Interviewer: What is the target?

Designer: It is a fatty acyl-CoA reductase from the termite Cryptotermes secundus, possibly just one domain. The site is largely helical, with oily side chains bordered by charged residues and loops.

Interviewer: The target sequence is MTTMDKKGVDLRNSNILELFRGAQVLLTGATGFMGQVLMEKLLRTCQIDKLYIIIRPKKGMTEKERLKKIFDSYLYERLQREQPNCISKVVLVTGDNEQRGLGLSQEDHALLVHQVNIIFHAAATVRFDEKLTKAVAINILGTKDMLDLAREMPHLKVSYHTV

The starting design, an 84-residue minibinder, is GRRLTLEELIRFVFGVLLYFADGDPNDDKVFEVLLAKLKSERRREAARRIWRTAKERIREAKSDEEILAITRESSGELERWVDS

Computed backbone of the complex, before any changes:
């Protein structure tokens, strides 16, 4: 892994990327195309600590098998080559974005409340804000349930919410 | 939540790819996968031009502020392309 694009911007020196360094990130919609793109970028470029994804099993596939299928796709070829253990940063949380309370167990709800400091709800429009505060982040707000969960998170760094 | 339209998805992925730009050639392939779903060749070519110009501007950017400004400007250009 290099610290600089030889023909472009060194993203590792960006104050924006430093916001994500070591972060505990919750991503909804990770199995959709948009979520897969965002997940790959977060894991490869932002040096996050953990990425929590809400996922449900499908008939014939466990959550783990679904994640492995994503990591085996062409989109993840570079990530897998450069960071072969990166999948260990992904924490699978059983749930459903269309269910009340995101379909979370009490244990998983408590886990997210205590650990998460950045949320991406990838089923919603993303707004890029100016770099004005330490909390400039891509903030995707979805349902009331996501907002209610976010209010319980004492470590959340998210600066802007829309719903 | 609501589902994104194809145009909204294109704009979102455009922004993500520019915001986290690191010269990965897969970024072009990802964007092209989405553009291939558009019916109009004229729209696809316009979006490609906007994409290439934005990438060059990002490569030349010297600060996070410039990257954000370029991303916002280019996304606005892409939005006008969609809203025509």
């Amino acid at each position: 892994m290099t610290t600089m694009d030889k023909k472009g911007v060194d993203l590792r020196n960006s104050n924006i990327l430093e916001l994500f360094r070591g972060a505990q990130v919750l991503l909804t919609g990770a199995t959709g195309f948009m979520g897969q793109v965002l997940m790959e970028k977060l894991l490869r470029t932002c040096q996050i600590d953990k990425l929590y994804i809400i996922i449900r099993p499908k008939k014939g596939m466990t959550e783990k098998e679904r994640l492995k299928k994503i990591f085996d796709s062409y989109l993840y070829e570079r990530l897998q080559r450069e960071q072969p253990n990166c999948i260990s940063k992904v924490v699978l949380v059983t749930g459903d974005n269309e269910q009340r309370g995101l379909g979370l167990s009490q244990e998983d709800h408590a886990l997210l409340v205590h650990q998460v400091n950045i949320i991406f709800h990838a089923a919603a429009t993303v707004r890029f804000d100016e770099k004005l505060t330490k909390a400039v982040a891509i903030n995707i707000l979805g349902t009331k349930d996501m907002l209610d969960l976010a209010r319980e998170m004492p470590h959340l760094k998210v600066s802007y919410h829309t719903v | 939540g609501r589902r994104l339209t194809l145009e909204e998805l294109i704009r979102f992925v455009f922004g993500v790819l520019l915001y986290f730009a690191d010269g990965d050639p897969n970024d072009d392939k990802v964007f092209e996968v989405l553009l291939a779903k558009l019916k109009s060749e004229r729209r696809r070519e316009a979006a490609r031009r906007i994409w290439r110009t934005a990438k060059e501007r990002i490569r030349e950017a010297k600060s996070d502020e410039e990257i954000l400004a370029i991303t916002r400007e280019s996304s606005g250009e892409l939005e006008r392309w969609v809203d025509s």

How are its mutants judged?

Designer: Each is compared with the incumbent, the best design so far. All structures and outcomes here are computed, and none is measured.

Interviewer: What happens with Tyr19 to Gln, Leu34 to Gln and Ala61 to Ile together?

Designer: Predicted binding is weaker. Binder Tyr19 originally rests against target Ile16 and Phe20, and binder Leu34 against target Phe33, while Ala61 only grazes target Val9. Polar glutamines may suit those oily surfaces poorly, but the mutant cannot be placed reliably, and no single swap can be blamed.

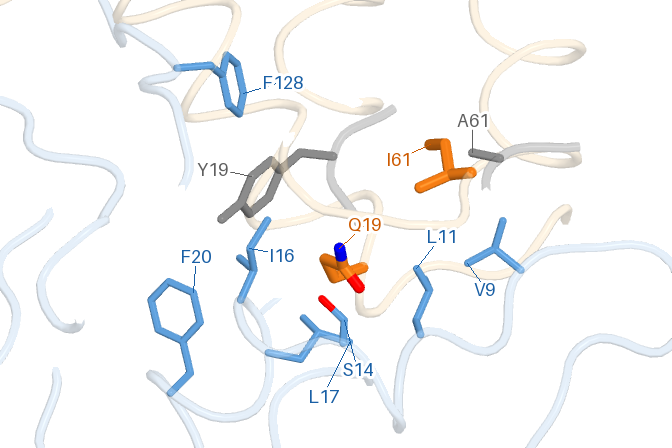
Tyr19 to Gln and Ala61 to Ile are overlaid on the earlier pose near target Val9, Ile16 and Phe20, with old side chains gray, new ones orange and target residues blue. Each close-up shows one of several predicted models, with close polar atoms joined by dashes; the text follows the consensus of the predictions, so the two can differ.

Interviewer: And Leu68 to His?

Designer: The calculation disfavors it. Leucine, on the binder's fourth helix, leans on target Ile16. The mutant's placement is uncertain, so the contacts cannot say why histidine fares worse.

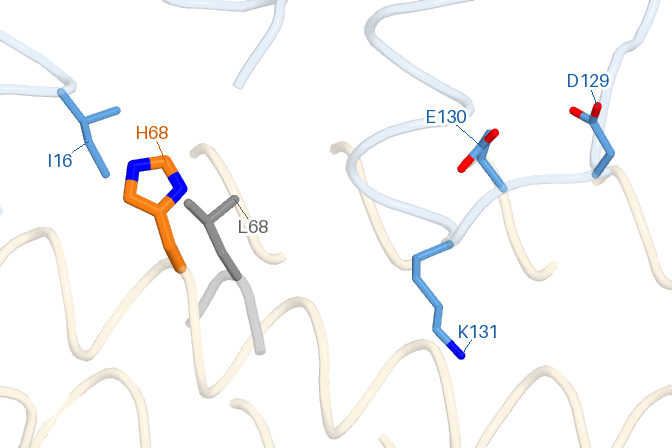
Leu68 to His is shown with target Ile16, Asp129, Glu130 and Lys131.

Interviewer: What about Arg72 to Lys, on the same helix?

Designer: Predicted binding is about the same. Arginine only brushes target Phe128 and Glu130, and lysine keeps the charge without any lasting contact. The pose shifts, but this position seems to contribute little.

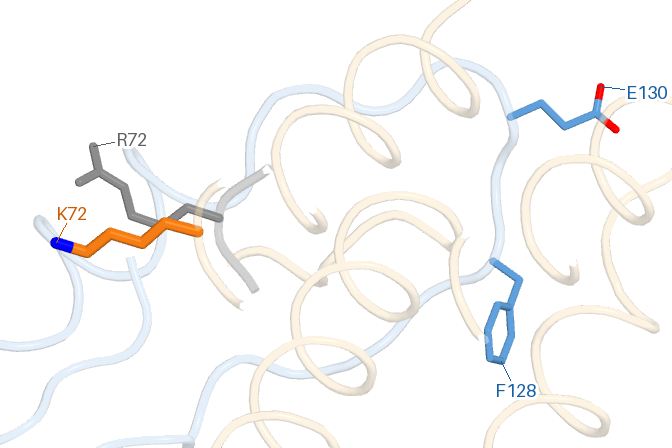
Arg72 to Lys appears beside target Phe128 and Glu130.

Interviewer: Does Arg2 to Glu matter?

Designer: It is expected to leave affinity essentially unchanged. Arginine, in the binder's opening loop, skims target Ala123 and Thr125, and glutamate makes no persistent contact. The pose moves again, yet tolerating a charge reversal suggests a peripheral position. The starting design remains the incumbent.

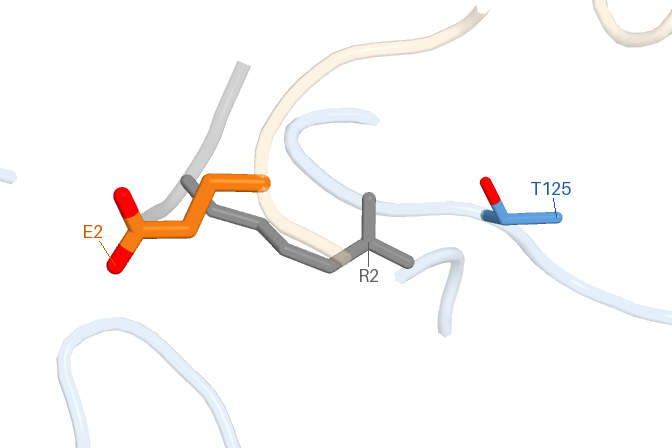
Arg2 to Glu is drawn with target Thr125.

Interviewer: How does Phe12 to Arg fare?

Designer: Predicted binding is stronger. Phenylalanine, on the binder's first helix, sits against target Met34, Val126 and Ile140. Arginine still lies along Met34 and also hydrogen-bonds to the backbone of target Thr162 and Val163. Its hydrocarbon stem and polar tip plausibly suit a spot where oily surface meets available backbone.

The pose also shifts. Binder Leu17 meets target Val37, and the backbones of binder Phe20 and Ala21 bond to target Lys41 and Arg12 respectively, while binder Leu4, Leu9 and Val33 lose packing. This mutant becomes the incumbent.

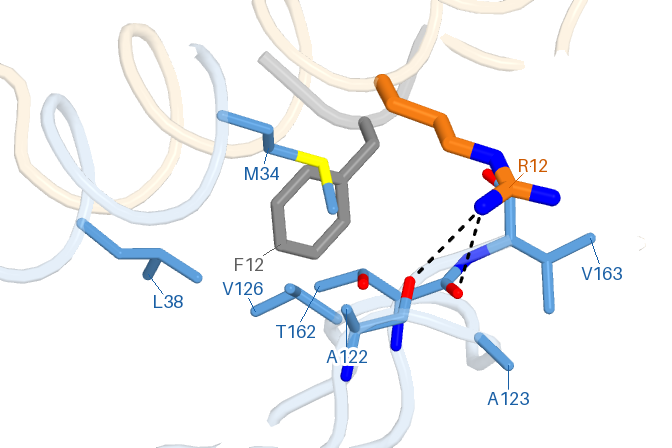
Phe12 to Arg is shown among target Met34, Val126, Thr162 and Val163.

Interviewer: What does Asn26 to Gln do?

Designer: The calculation favors it, so it carries forward. Asparagine, on the binder's second helix, hardly reaches target Tyr74 and Leu75. Glutamine, one carbon longer, nestles against Leu75 and hydrogen-bonds to its backbone. As the pose adjusts, binder Asp24 loses some packing with target Arg44 but escapes the like charge of target Glu40. Both reach and reduced repulsion could help.

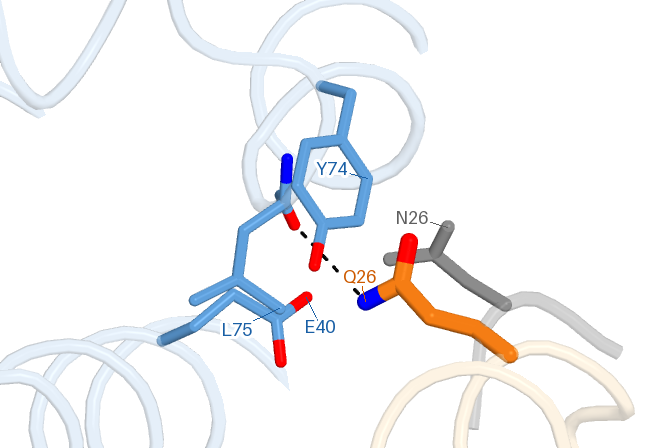
Asn26 to Gln is pictured with target Glu40, Tyr74 and Leu75.

Interviewer: What of Asp64 to Asn, Ile67 to Val and Leu68 to Glu in combination?

Designer: They are expected to enhance affinity, and all three enter the incumbent. Binder Asp64 bonds to target Ser14 and the Asn15 backbone. Asparagine instead bonds to the backbones of target Asn15 and Ile16, and to Asn15 itself. Valine preserves isoleucine's contact with Ile16, whereas glutamate largely gives up leucine's. In the shifted pose, binder Gln26 also bonds to target Glu40. This mutant alone cannot divide the credit.

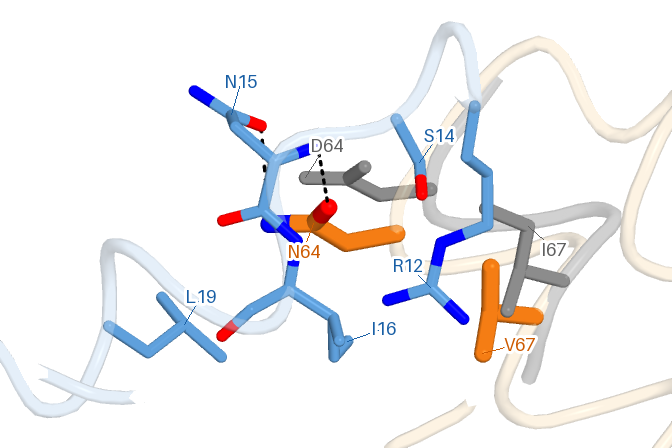
Asp64 to Asn and Ile67 to Val are shown near target Ser14, Asn15 and Ile16, with the old binder overlaid on the new pose.

Interviewer: Suppose only one is reversed, Asn64 to Asp?

Designer: Predicted binding is much weaker. Asparagine's bonds to target Asn15 and Ile16 give way to a glancing touch on Asn15. The pose moves, parting binder Val67 from Ile16 and binder Asp22 from target Thr45. An amide can both donate and accept hydrogen bonds, while charged aspartate only accepts, which may explain the preference in this incumbent.

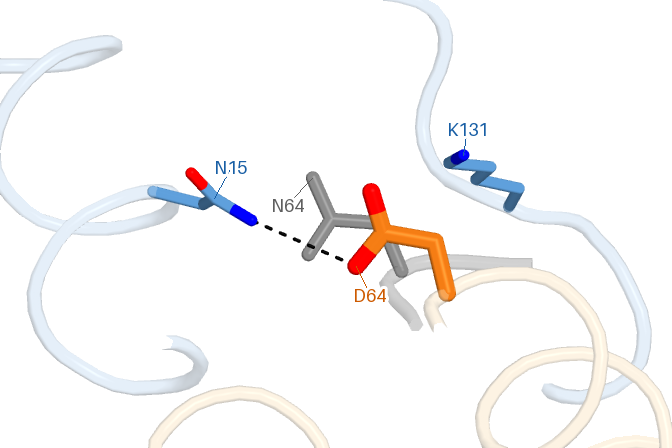
Asn64 to Asp is drawn with target Asn15 and Lys131, with the old binder overlaid on the new pose.

Interviewer: And Ala21 to Gly, in the loop after the first helix?

Designer: The calculation is indifferent. Binder Ala21 bonds to target Arg12 through its backbone, which glycine does equally well. Elsewhere, binder Lys29 gains a bond to target Tyr74 while binder Gln26 loses its bond to target Glu40. Alanine stays.

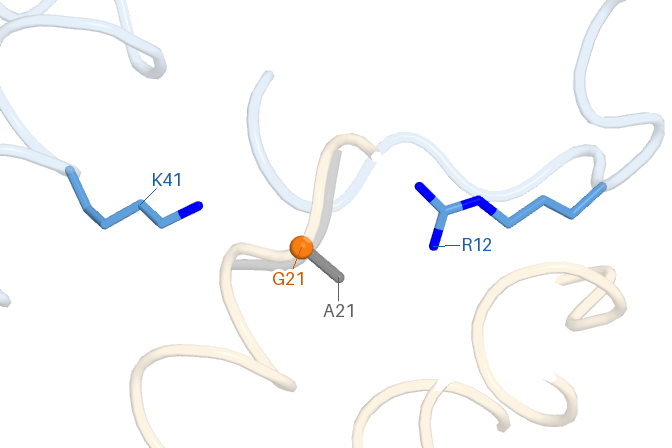
Ala21 to Gly appears with target Arg12 and Lys41.

Interviewer: How about Val16 to Ile, Pro25 to Glu and Glu68 to Leu?

Designer: That set is expected to reduce affinity. Binder Ile16 touches target Met34 and Leu38 just as valine does, and neither residue at binder position 25 engages the target. Leu68 loses glutamate's faint contact with target Ile16, and binder Ala21 no longer bonds to target Arg12. The swaps' separate effects are unresolved here.

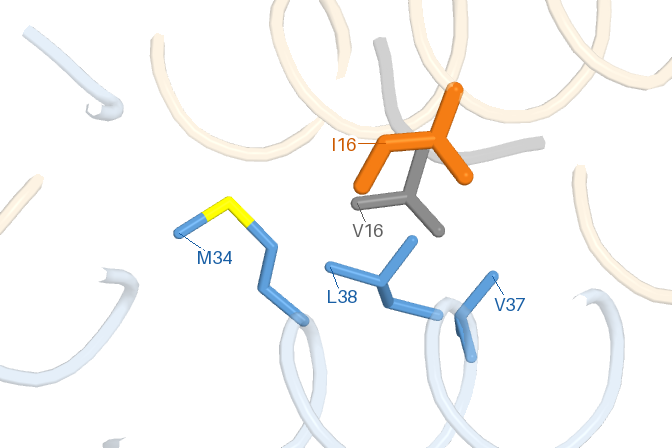
Val16 to Ile is shown against target Met34, Val37 and Leu38.

Interviewer: What does Glu68 to Leu do alone?

Designer: It is strongly disfavored by the calculation. Glutamate merely skirts target Ile16, and leucine finds no stable partner, so direct contacts don't explain it. Binder Tyr19 loses its packing with that isoleucine, binder Asn64 its bond to the same residue's backbone, and binder Asp22 its contact with target Thr45. Glutamate may help indirectly, by influencing how the binder sits.

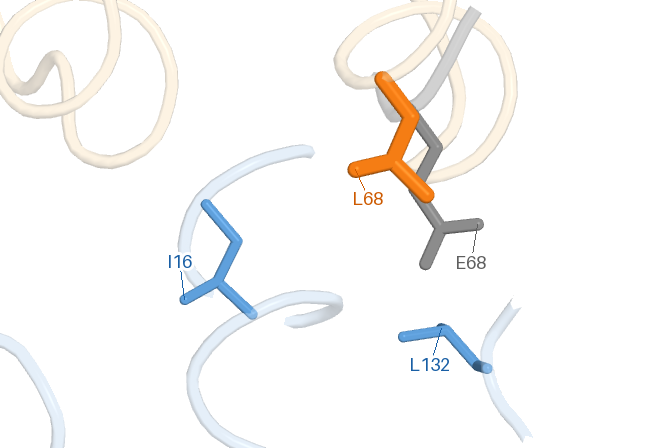
Glu68 to Leu is pictured with target Ile16 and Leu132.

Interviewer: And Val33 to Ile?

Designer: No real change in affinity is predicted. Binder Val33 touches target Phe33 in the starting design but is clear of the target in the incumbent, and isoleucine's extra carbon does not close the gap.

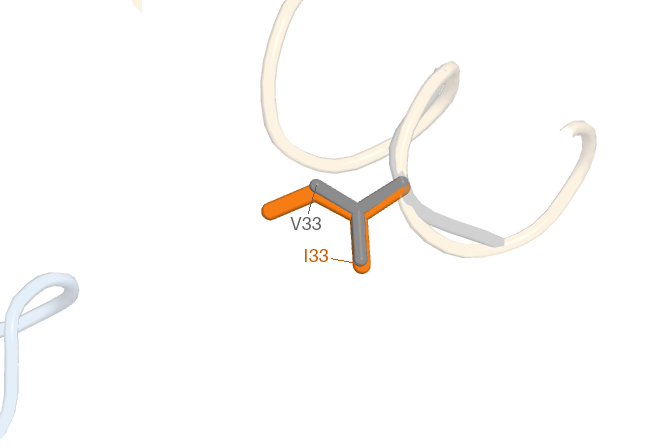
Val33 to Ile is shown with the old binder overlaid on the new pose and no target residue near enough to draw.

Interviewer: What comes of Asn64 to Val?

Designer: Predicted binding weakens. Valine keeps contact with target Ile16 and adds target Leu19, but its side chain cannot make asparagine's hydrogen bonds to Asn15 and Ile16. Extra oily contact apparently does not repay that loss.

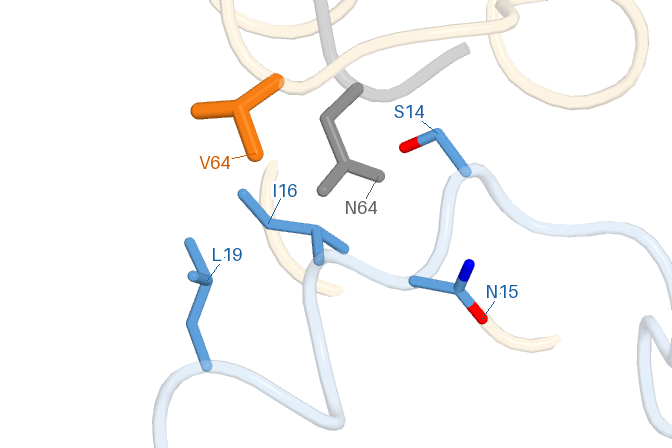
Asn64 to Val is drawn among target Ser14, Asn15, Ile16 and Leu19.

Interviewer: And Pro25 to Glu by itself?

Designer: It comes out about level in the calculation. Neither residue, at the start of the binder's second helix, holds on to the target. Binder Asp24 and Val30 lose packing with target Arg78 and Phe33 respectively, at no evident cost. Proline is retained.

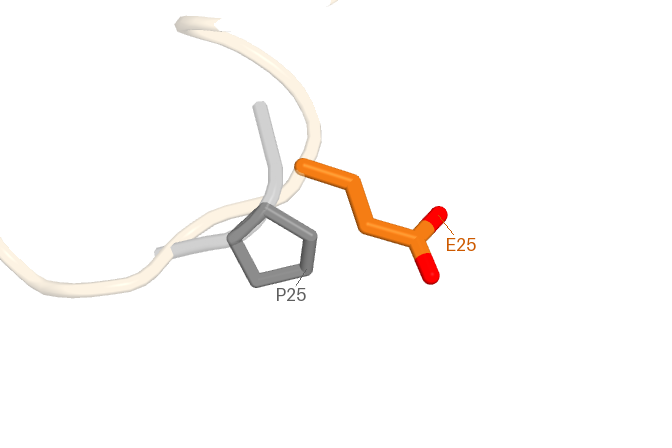
Pro25 to Glu is shown with no target residue within drawing range.

Interviewer: What about nearby Asp27 to Gln?

Designer: A large reduction in affinity is expected. Binder Asp27 forms a salt bridge with target Lys41, which neutral glutamine cannot reproduce. That is a likely cause, although the mutant has no dependable pose in which to check it.

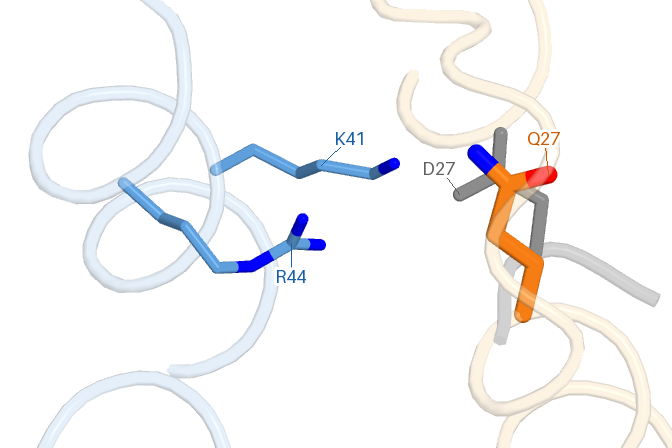
Asp27 to Gln appears beside target Lys41 and Arg44.

Interviewer: How do Leu9 to Tyr, Leu17 to Tyr and Lys62 to Tyr perform together?

Designer: Predicted binding is far weaker. In the incumbent, binder Leu17 lies against target Val37, while binder Leu9 and Lys62 just graze target Met34 and Asn13 respectively. Bulky rings might crowd the interface, but the mutant's position is unresolved and no tyrosine can be singled out.

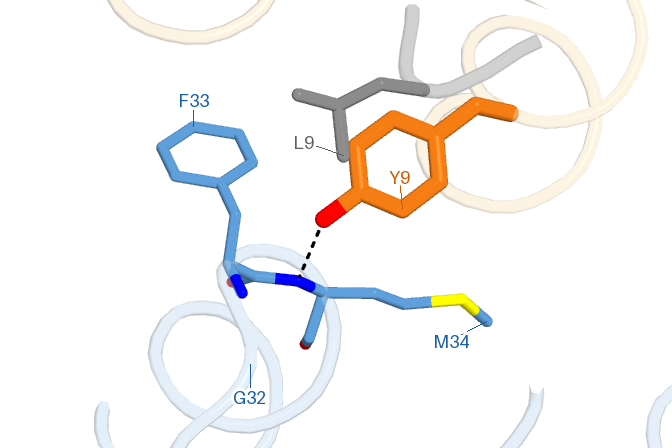
Leu9 to Tyr is shown near target Gly32, Phe33 and Met34.

Interviewer: And Phe20 to Ile?

Designer: The calculation disfavors this swap. The binder's ring fills a pocket lined by target Leu17, Phe20, Leu38, Lys41, Leu42, Cys46 and Phe120. Isoleucine keeps only the packing and backbone bond with Lys41, so it seems too short for the pocket. Contacts are also traded elsewhere, including a new salt bridge from binder Asp27 to target Arg44, without making up the difference.

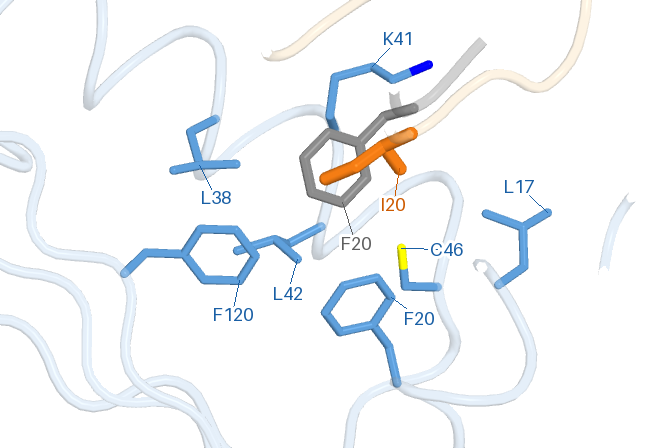
Phe20 to Ile is drawn among target Leu17, Phe20, Leu38, Lys41, Leu42, Cys46 and Phe120.

Interviewer: What about Arg2 to His, Leu4 to Phe and Glu8 to Arg?

Designer: Predicted binding hardly changes. Binder Arg2 gives up fleeting contacts with target Ala124 and Val126, position 4 trades a light touch on Ala124 for one on Thr125, and position 8 stays unengaged. This end of the binder appears permissive, and the incumbent stands.

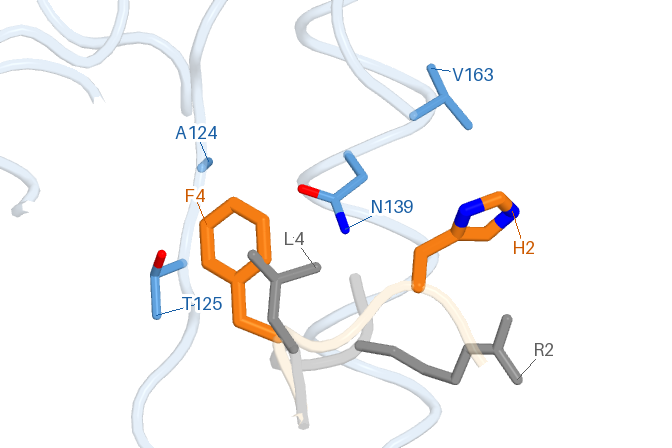
Leu4 to Phe and Arg2 to His are shown with target Ala124, Thr125, Asn139 and Val163, with the old binder overlaid on the new pose.

Interviewer: Which design is best overall?

Designer: The one carrying Phe12 to Arg, Asn26 to Gln, Asp64 to Asn, Ile67 to Val and Leu68 to Glu. Its predicted binding is far stronger than the starting design's, and its interface is modelled with confidence.

Its sequence is GRRLTLEELIRRVFGVLLYFADGDPQDDKVFEVLLAKLKSERRREAARRIWRTAKERIREAKSNEEVEAITRESSGELERWVDS

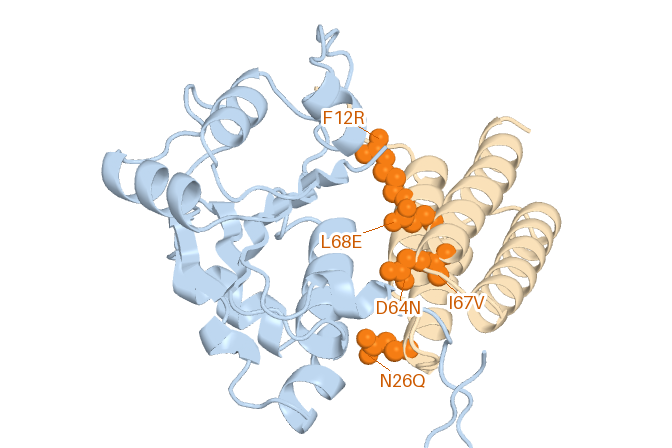
The whole final complex shows the target in pale blue, the binder in pale orange and side chains that differ from the start as orange spheres.

Interviewer: So what does this target want from a binder?

Designer: The predictions favor a hydrophobic center with well-placed polar edges. Binder Phe20 supplies a large ring for the pocket. Binder Val13, Val16, Leu17, Val30 and Leu34 cover target Phe33, Met34, Val37 and Leu38, while binder Tyr19 and Val67 cover target Ile16.

Acidic side chains should face target Lys41, Arg44 and Arg78. Binder Asp22, Asp24 and Asp27 do this, though only Asp27 is probed directly. The calculation also prefers arginine at binder position 12, reaching target Thr162 and Val163, glutamine at 26 for the target's Leu75 backbone, and asparagine at 64 for target Asn15 and Ile16. It favors glutamate at 68 for less obvious reasons.

In this design, the predictions argue against shrinking the ring at 20, neutralizing 27, placing aspartate or valine at 64, or restoring leucine at 68. The swaps tried at binder positions 2, 4, 8, 21, 25, 33 and 72 offer little predicted gain or loss.